Client: How does an antibody grip a surface where acidic side chains sit right beside exposed hydrophobic ones? That is the problem at this site on a DUF4325 domain-containing protein from Bacillaceae.

The target sequence is: MERVFVKDIINSKIAVSPEKGELLYRYLENAIHKRKKTTLSFLDVNDTTTAFLNKAIGNLYNHFSSDVLNQTLTIADMDNLDKYLLSKVITRAKLDIKTNENLTKNIDEVFENE

The starting antibody Fv is: VH: QVQLQESGPGLVKPSETLSLTCTVSGFSPSDYGIHWVRQAPGKGLEWLGVIRADGRTVYNTPFTSRLTISVDTSKNQFSLKLSSVTAADTAVYYCARREDSPFAHWGQGTLVTVSS VL: EIVLTQSPDFQSVTPKEKVTITCRASQSVRNNLHWYQQKPDQSPKLLIKHASTLISGIPSRFSGSGSGTDFTLTINSLEAEDAATYYCQQDNSVTRTFGQGTKLEIK

Co-folded model of the target and the binder:
Amino acid sequence: MERVFVKDIINSKIAVSPEKGELLYRYLENAIHKRKKTTLSFLDVNDTTTAFLNKAIGNLYNHFSSDVLNQTLTIADMDNLDKYLLSKVITRAKLDIKTNENLTKNIDEVFENE
Amino acid sequence: QVQLQESGPGLVKPSETLSLTCTVSGFSPSDYGIHWVRQAPGKGLEWLGVIRADGRTVYNTPFTSRLTISVDTSKNQFSLKLSSVTAADTAVYYCARREDSPFAHWGQGTLVTVSS
Amino acid sequence: EIVLTQSPDFQSVTPKEKVTITCRASQSVRNNLHWYQQKPDQSPKLLIKHASTLISGIPSRFSGSGSGTDFTLTINSLEAEDAATYYCQQDNSVTRTFGQGTKLEIK
Repeated sequence: MERVFVKDIINSKIAVSPEKGELLYRYLENAIHKRKKTTLSFLDVNDTTTAFLNKAIGNLYNHFSSDVLNQTLTIADMDNLDKYLLSKVITRAKLDIKTNENLTKNIDEVFENE
Repeated sequence: QVQLQESGPGLVKPSETLSLTCTVSGFSPSDYGIHWVRQAPGKGLEWLGVIRADGRTVYNTPFTSRLTISVDTSKNQFSLKLSSVTAADTAVYYCARREDSPFAHWGQGTLVTVSS
Repeated sequence: EIVLTQSPDFQSVTPKEKVTITCRASQSVRNNLHWYQQKPDQSPKLLIKHASTLISGIPSRFSGSGSGTDFTLTINSLEAEDAATYYCQQDNSVTRTFGQGTKLEIK
């Protein structure tokens, strides 16, 4: 279990641009692939946007199941205004996965029997 | 250096619209939002709302029907409009910016008096 | 809405005394509580962030403590320039709220 800071990963307290979101995404993707339990802290991050959060967090749902993400990633120190934005980002990302639910579910069932 | 300065009319008639401008420097409105806070004479501080870096607004519940906060990024200006004012809206109005959560930067404030 | 209640509302104090101001929240705000000083005809000035972190440039006689619902601002050895109104403020909720203020006067 490791605590890491958004401001350190993107080398900025400004979490607005999708380019900075990509930096965060690549860090998290690598950590989750290794199943490294990570607490991602938004300490000292001022404002954030849906553009940043979609790239950094929302995109993880295209590559990992919600179960894997819930077991490996914890979000901390977020302002409640930003938490609201993040909840909308995650909800939207899950809805996009749900439109492919039948195919994805069948694939997961096969891997679970291995 | 981060600077904020409020401006607007000192006197507004009841039932009319109060309009204020917050001019900023030392940061981009595209990177930081601005909060509005007011203080009635001899009273405490009251949070009115925020416009975020992406232009989205959140208003304190009592003001949702009367308050509009906006931004003109090309002018580094934020605006506040409060419609249908009464004497209860007489206050010093501040714009403020967050730094690491709390309001670290404040304008000097502008007094608006609602009177006939 | 999270209500912050400060105590006392007013205190007249002698220079060099230790002053304690409390802030009680109606529900937990964790450490998302900040303290401001406001002198007459001035805007608020941030003193302490996140309950206990002293802001750069603020004299070390100021300190803060607490978490959850009960918070304290302490001024060790009060100076004349500390005559002001003090506010606590929380940002644990979407709606920011302030305490009603504590006015300190110097005898």

Consultant: It has to accommodate both, since burying a charge without a partner is costly, while burying hydrocarbon usually pays. All the structures and outcomes here are computed predictions, and none is a measurement. H: and L: mark the antibody's heavy and light chains, numbered sequentially along each, and residues without a prefix belong to the target. Each design is compared with the baseline, the best one so far.

Client: What does H:Arg98→Tyr do?

Consultant: It is predicted to diminish binding. In CDR-H3, the arginine forms salt bridges with Asp47 and Asp79 and hydrogen-bonds to the backbone of Asn46. The tyrosine design has no reliable pose, but a neutral ring presumably cannot replace that charge pairing.

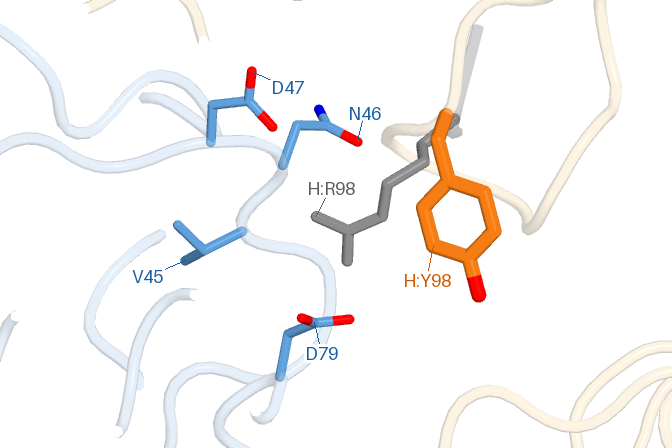
H:Arg98→Tyr is overlaid on the baseline pose, with the old side chain gray, the new one orange, and target Val45, Asn46, Asp47 and Asp79 blue. These views use one predicted model apiece and draw its polar contacts as dashes; a bond that most other predictions lack is treated as absent in the text.

Client: And H:Asp31→Ile, in CDR-H1?

Consultant: That swap is expected to reduce affinity. The aspartate rests against Ile14, so a hydrophobic replacement might seem a natural match. The new design cannot be placed with confidence, however, and the old contact doesn't explain the loss.

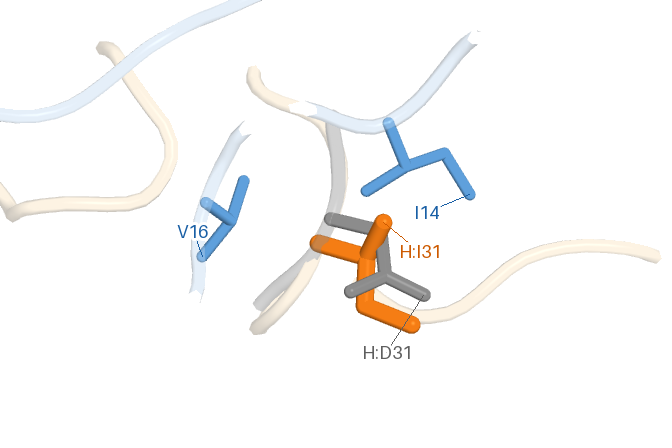
H:Asp31→Ile is overlaid on the baseline pose beside Ile14 and Val16.

Client: How about H:Val50→Ser?

Consultant: This design is less likely to bind, by the model. The CDR-H2 valine only grazes Leu81, and the serine's contacts are uncertain. Valine may support the loop or keep the surroundings of that leucine nonpolar.

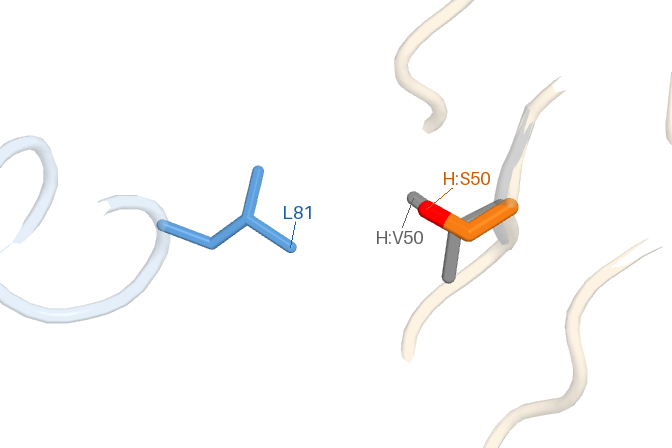
H:Val50→Ser appears on the baseline pose with Leu81.

Client: What happens with H:Ala53→Met?

Consultant: Predicted binding is about unchanged, so the swap isn't kept. The CDR-H2 alanine hydrogen-bonds to Asp47 through its backbone, whereas methionine lies against Val16, Asp47, Thr48 and Thr49. L:Arg30 gains contact with Glu114, but H:Gly33 loses its backbone hydrogen bond to Asp47, and H:Arg98 its packing against Asp79. The gains and losses seem to cancel.

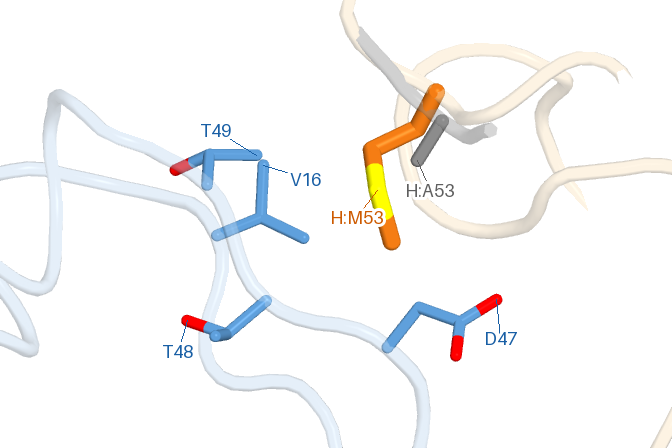
H:Ala53→Met is shown with Val16, Asp47, Thr48 and Thr49.

Client: And H:Val58→Ala?

Consultant: It is predicted to destabilize the complex. This CDR-H2 valine leans on Leu81, in a target helix. Alanine is probably too short to cover the leucine as well, though its design yields no dependable structure.

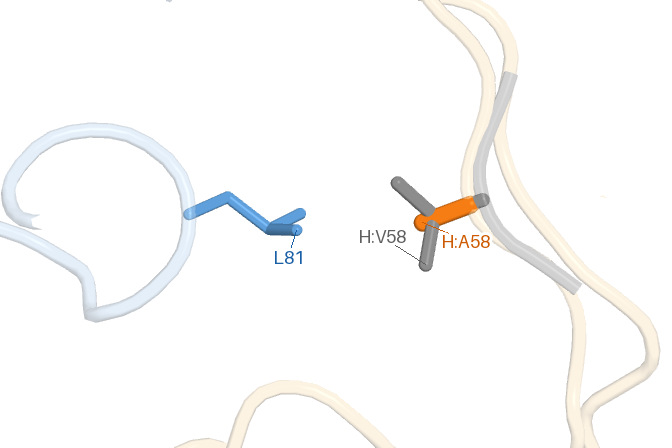
H:Val58→Ala is shown with Leu81.

Client: What about H:Gly33→Val?

Consultant: Valine here is expected to reduce affinity. The CDR-H1 glycine brings its backbone close enough to hydrogen-bond with Asp47. With no trustworthy pose for the new design, I can only infer that a branched side chain crowds that approach or reshapes the loop.

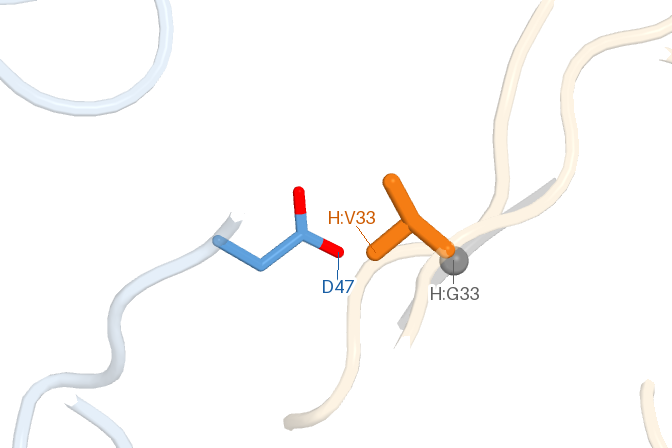
H:Gly33→Val is superimposed on the baseline pose near Asp47.

Client: How does H:Arg98→Thr fare?

Consultant: By the model, it is less likely to bind. Its placement is unresolved, but threonine has neither the reach nor the charge with which arginine engages Asp47 and Asp79, a plausible reason for the loss.

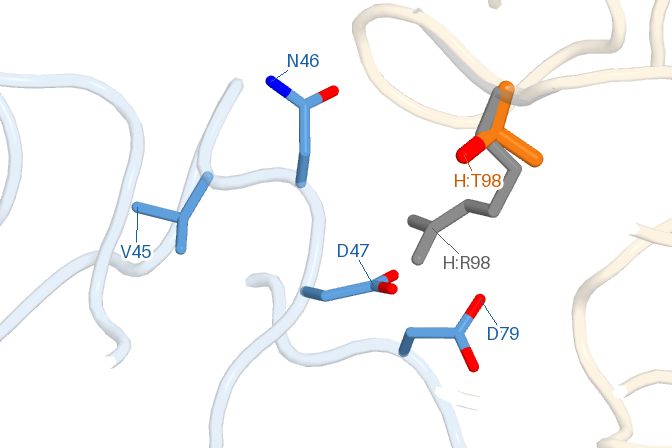
H:Arg98→Thr appears on the baseline pose with Val45, Asn46, Asp47 and Asp79.

Client: On the light chain, what does L:Arg96→Lys do?

Consultant: The swap is predicted to diminish binding. This CDR-L3 arginine pairs with Asp79 while lying against Leu81. Lysine keeps the charge yet gives no convincing pose, which suggests that arginine's flat, hydrogen-bonding guanidinium group matters too.

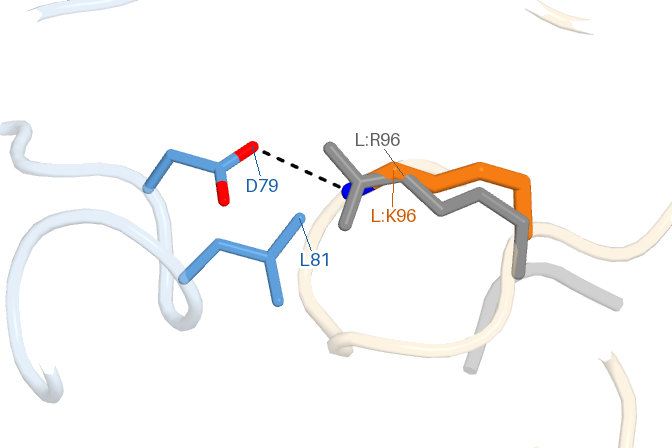
L:Arg96→Lys is shown with Asp79 and Leu81.

Client: And H:Ala53→His?

Consultant: Histidine is predicted to destabilize the complex. Whether the backbone bond to Asp47 survives is unclear, because the pose is uncertain. Size alone is a poor explanation, since methionine is tolerated here. A rigid, polar ring may fit less easily than a flexible chain.

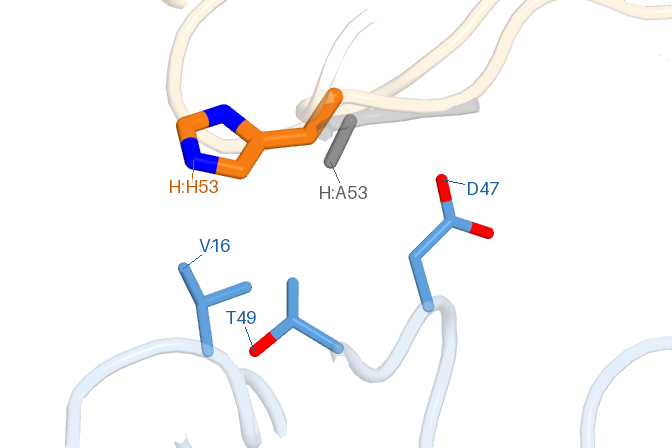
H:Ala53→His is overlaid on the baseline pose with Val16, Asp47 and Thr49.

Client: What comes of H:Arg98→Ser?

Consultant: It is expected to reduce affinity. No clear binding arrangement emerges, and as with threonine, a short side chain with a hydroxyl is probably no substitute for the salt bridges to Asp47 and Asp79.

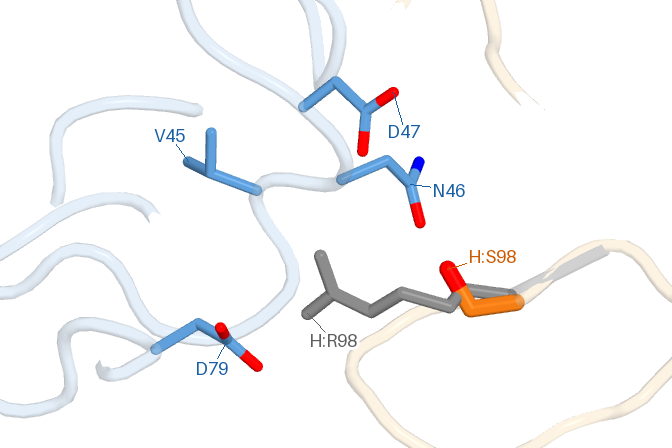
H:Arg98→Ser is superimposed on the baseline pose with Val45, Asn46, Asp47 and Asp79.

Client: And H:Arg98→His?

Consultant: That design is also less likely to bind, by the model. Its contacts can't be assigned, but histidine is shorter than arginine and mostly uncharged at neutral pH. Together with tyrosine, threonine and serine, it suggests that Asp47 and Asp79 call for a long, positive side chain.

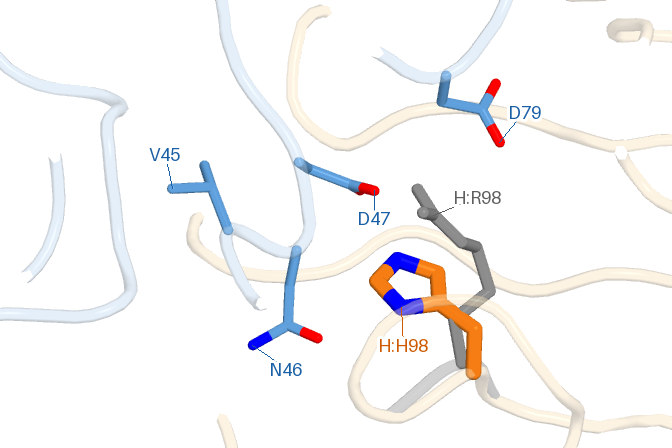
H:Arg98→His appears on the baseline pose with Val45, Asn46, Asp47 and Asp79.

Client: What about L:Val94→Ser?

Consultant: Serine is predicted to diminish binding. The CDR-L3 valine nestles against Asn80 and Leu81. A smaller, polar residue likely gives up that cover on the helix, although the resulting geometry is uncertain.

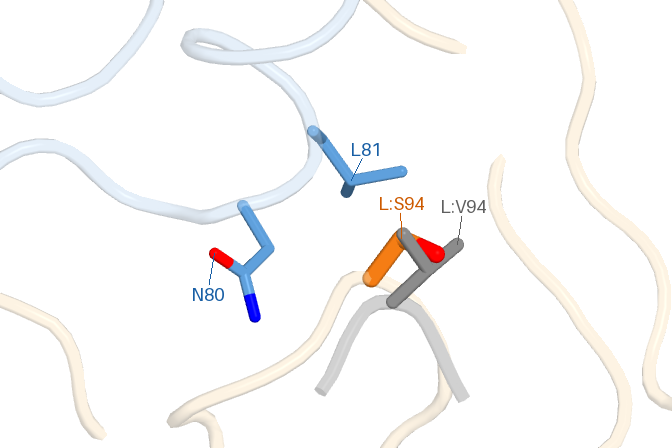
L:Val94→Ser is overlaid on the baseline pose beside Asn80 and Leu81.

Client: How does L:Arg30→Ile turn out?

Consultant: It is expected to reduce affinity, so the starting design is still the baseline. This CDR-L1 arginine sits near Lys83, another positive charge, and removing it might seem helpful. The isoleucine design has no settled pose, and the starting contacts don't account for the result.

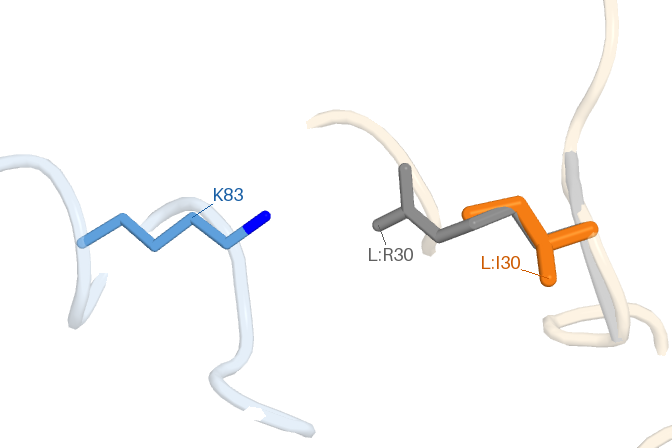
L:Arg30→Ile appears on the baseline pose near Lys83.

Client: And L:Asp91→Thr?

Consultant: This swap is predicted to boost binding greatly, and the design becomes the baseline. The CDR-L3 aspartate holds a negative charge close to Asp79, whereas neutral threonine just brushes Asp79 and Asn80. Elsewhere, H:Ser101 gains a hydrogen bond to Asp79, H:Arg98 a salt bridge to Asp82, and H:Val50 packing against Leu81, while H:Asp100 loses its salt bridge to Lys13. Since threonine itself touches so little, the benefit probably comes from relieving repulsion and letting other residues engage the acidic patch.

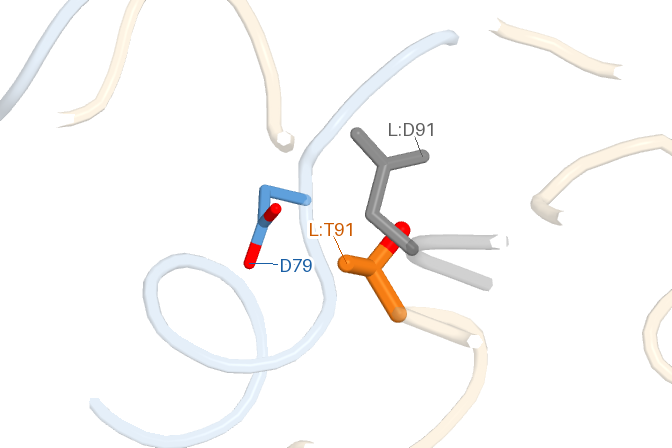
L:Asp91→Thr is shown with Asp79.

Client: What does H:Asp100→Gly do on that baseline?

Consultant: It is expected to enhance affinity by a large margin, and it is carried forward. Either residue at this CDR-H3 position hydrogen-bonds to Asn46 through its backbone, so that bond needs no side chain. H:Arg98 moves its hydrogen bond from the backbone of Asn46 to that of Val45 and now rests against Asn46. H:Ala53 gains packing with Asp47, while H:Val50 loses its own with Leu81.

In the starting design, H:Asp100 lies near Asp44, and its pairing with Lys13 is already gone before this swap. Glycine may therefore help by removing an unpartnered charge from an acidic neighbourhood, or by letting the loop bend more freely.

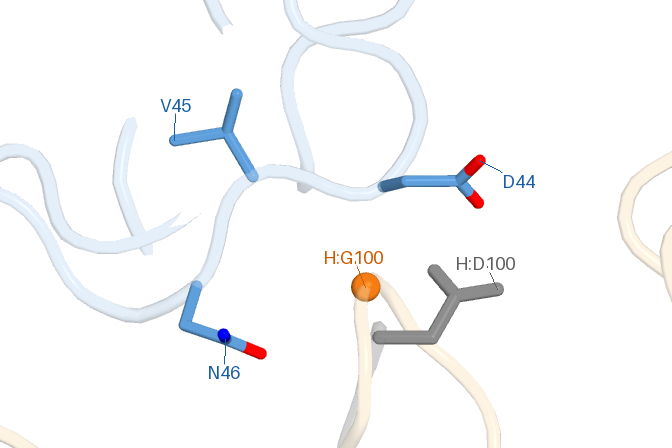
H:Asp100→Gly is shown with Asp44, Val45 and Asn46.

Client: How about H:Arg52→Phe?

Consultant: Phenylalanine is predicted to stabilize the complex, and it joins the baseline. The CDR-H2 arginine forms a salt bridge with Asp82 and hydrogen-bonds to the backbones of Thr48 and Leu81. The ring instead sits against Leu81 and Leu85. New packing appears between H:Tyr32 and Asp47, H:Ala53 and Val16, and H:Asp54 and Thr49, while H:Ala53 lets go of Asp47 and H:Arg98 loses its bond to Val45.

Covering the leucines seems to be worth more than the polar contacts surrendered, perhaps because H:Arg98 already gives Asp82 a partner.

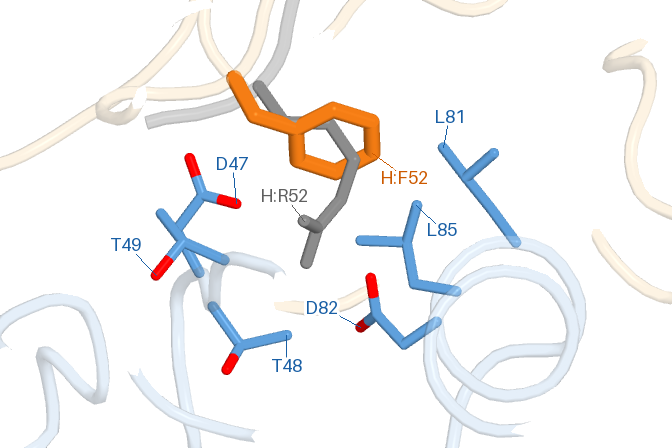
H:Arg52→Phe is shown with Asp47, Thr48, Thr49, Leu81, Asp82 and Leu85, with the earlier binder laid onto the new pose.

Client: And H:Asp31→Leu?

Consultant: It is predicted to diminish binding sharply, so the aspartate stays. Leucine contacts Val16 where aspartate contacts Ile14, and H:Ala53 loses its own hold on Val16. H:Asp54 gains a hydrogen bond to Thr50 but loses its packing against Ala51 and its bond to that residue's backbone. Leucine may be displacing CDR-H2. Since isoleucine also fares poorly here, the position appears to disfavor bulky aliphatic side chains.

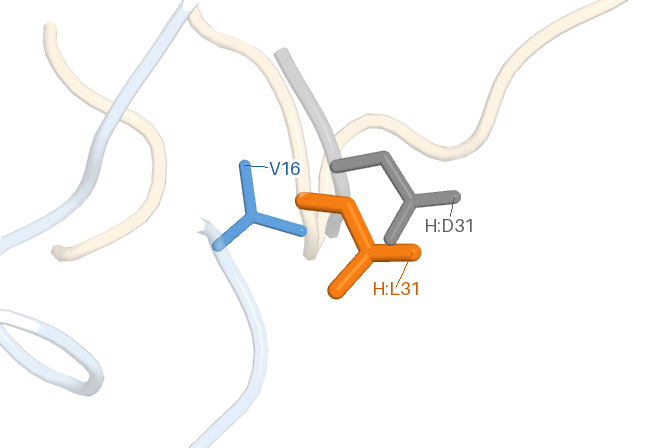
H:Asp31→Leu is shown with Val16, with the earlier binder laid onto the new pose.

Client: What happens with L:Ser93→His?

Consultant: Expected affinity stays about level, and the baseline keeps serine. This CDR-L3 serine skims Asn80 and Leu81, and histidine only skims Asn80. Neither seems engaged enough to matter much.

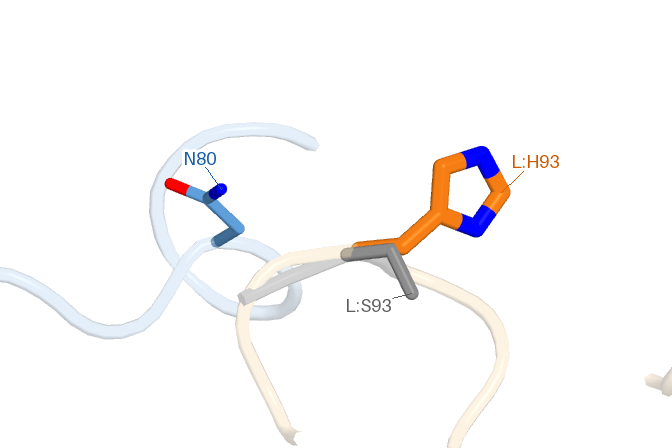
L:Ser93→His is shown with Asn80.

Client: Which design is best overall?

Consultant: The one combining L:Asp91→Thr, H:Asp100→Gly and H:Arg52→Phe. By the model, it is far more likely to bind than the starting design, and its interface is predicted with confidence.

Its sequence is: VH: QVQLQESGPGLVKPSETLSLTCTVSGFSPSDYGIHWVRQAPGKGLEWLGVIFADGRTVYNTPFTSRLTISVDTSKNQFSLKLSSVTAADTAVYYCARREGSPFAHWGQGTLVTVSS VL: EIVLTQSPDFQSVTPKEKVTITCRASQSVRNNLHWYQQKPDQSPKLLIKHASTLISGIPSRFSGSGSGTDFTLTINSLEAEDAATYYCQQTNSVTRTFGQGTKLEIK

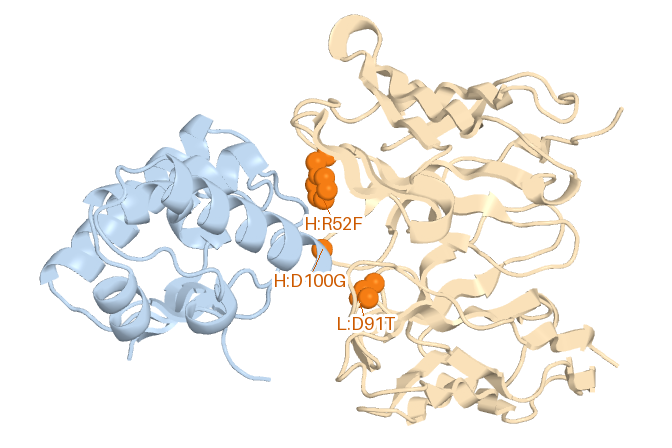
The whole final complex shows the target in pale blue and the binder in pale orange, with side chains that differ from the start as orange spheres.

Client: So what does this target want from a binder?

Consultant: For the acidic patch, the predictions favor arginines: H:Arg98 bridging Asp47, Asp79 and Asp82, and L:Arg96 pairing with Asp79, to which H:Ser101 adds a hydrogen bond. Nearby, they favor small, neutral residues over aspartate, as with L:Thr91 and H:Gly100.

On the helix, they favor hydrophobic cover, with H:Phe52 on Leu81 and Leu85, H:Val58 on Leu81 and Tyr84, and L:Val94 on Tyr84. Backbone hydrogen bonds from H:Gly33 to Asp47, H:Gly100 to Asn46 and L:Asn92 to Asn80 complete the modelled core. Around it, H:Tyr32 lies against Ile14, Asn46 and Asp47, H:Asp54 and H:Arg56 engage Thr50, and L:Arg30 pairs with Glu114.

The predictions argue against replacing H:Arg98 or L:Arg96, even with lysine at the latter, and against shrinking the interface valines, putting valine in place of H:Gly33, or putting histidine in place of H:Ala53. Nor do they favor stripping charges indiscriminately, since H:Asp31 and L:Arg30 both do better than their hydrophobic replacements.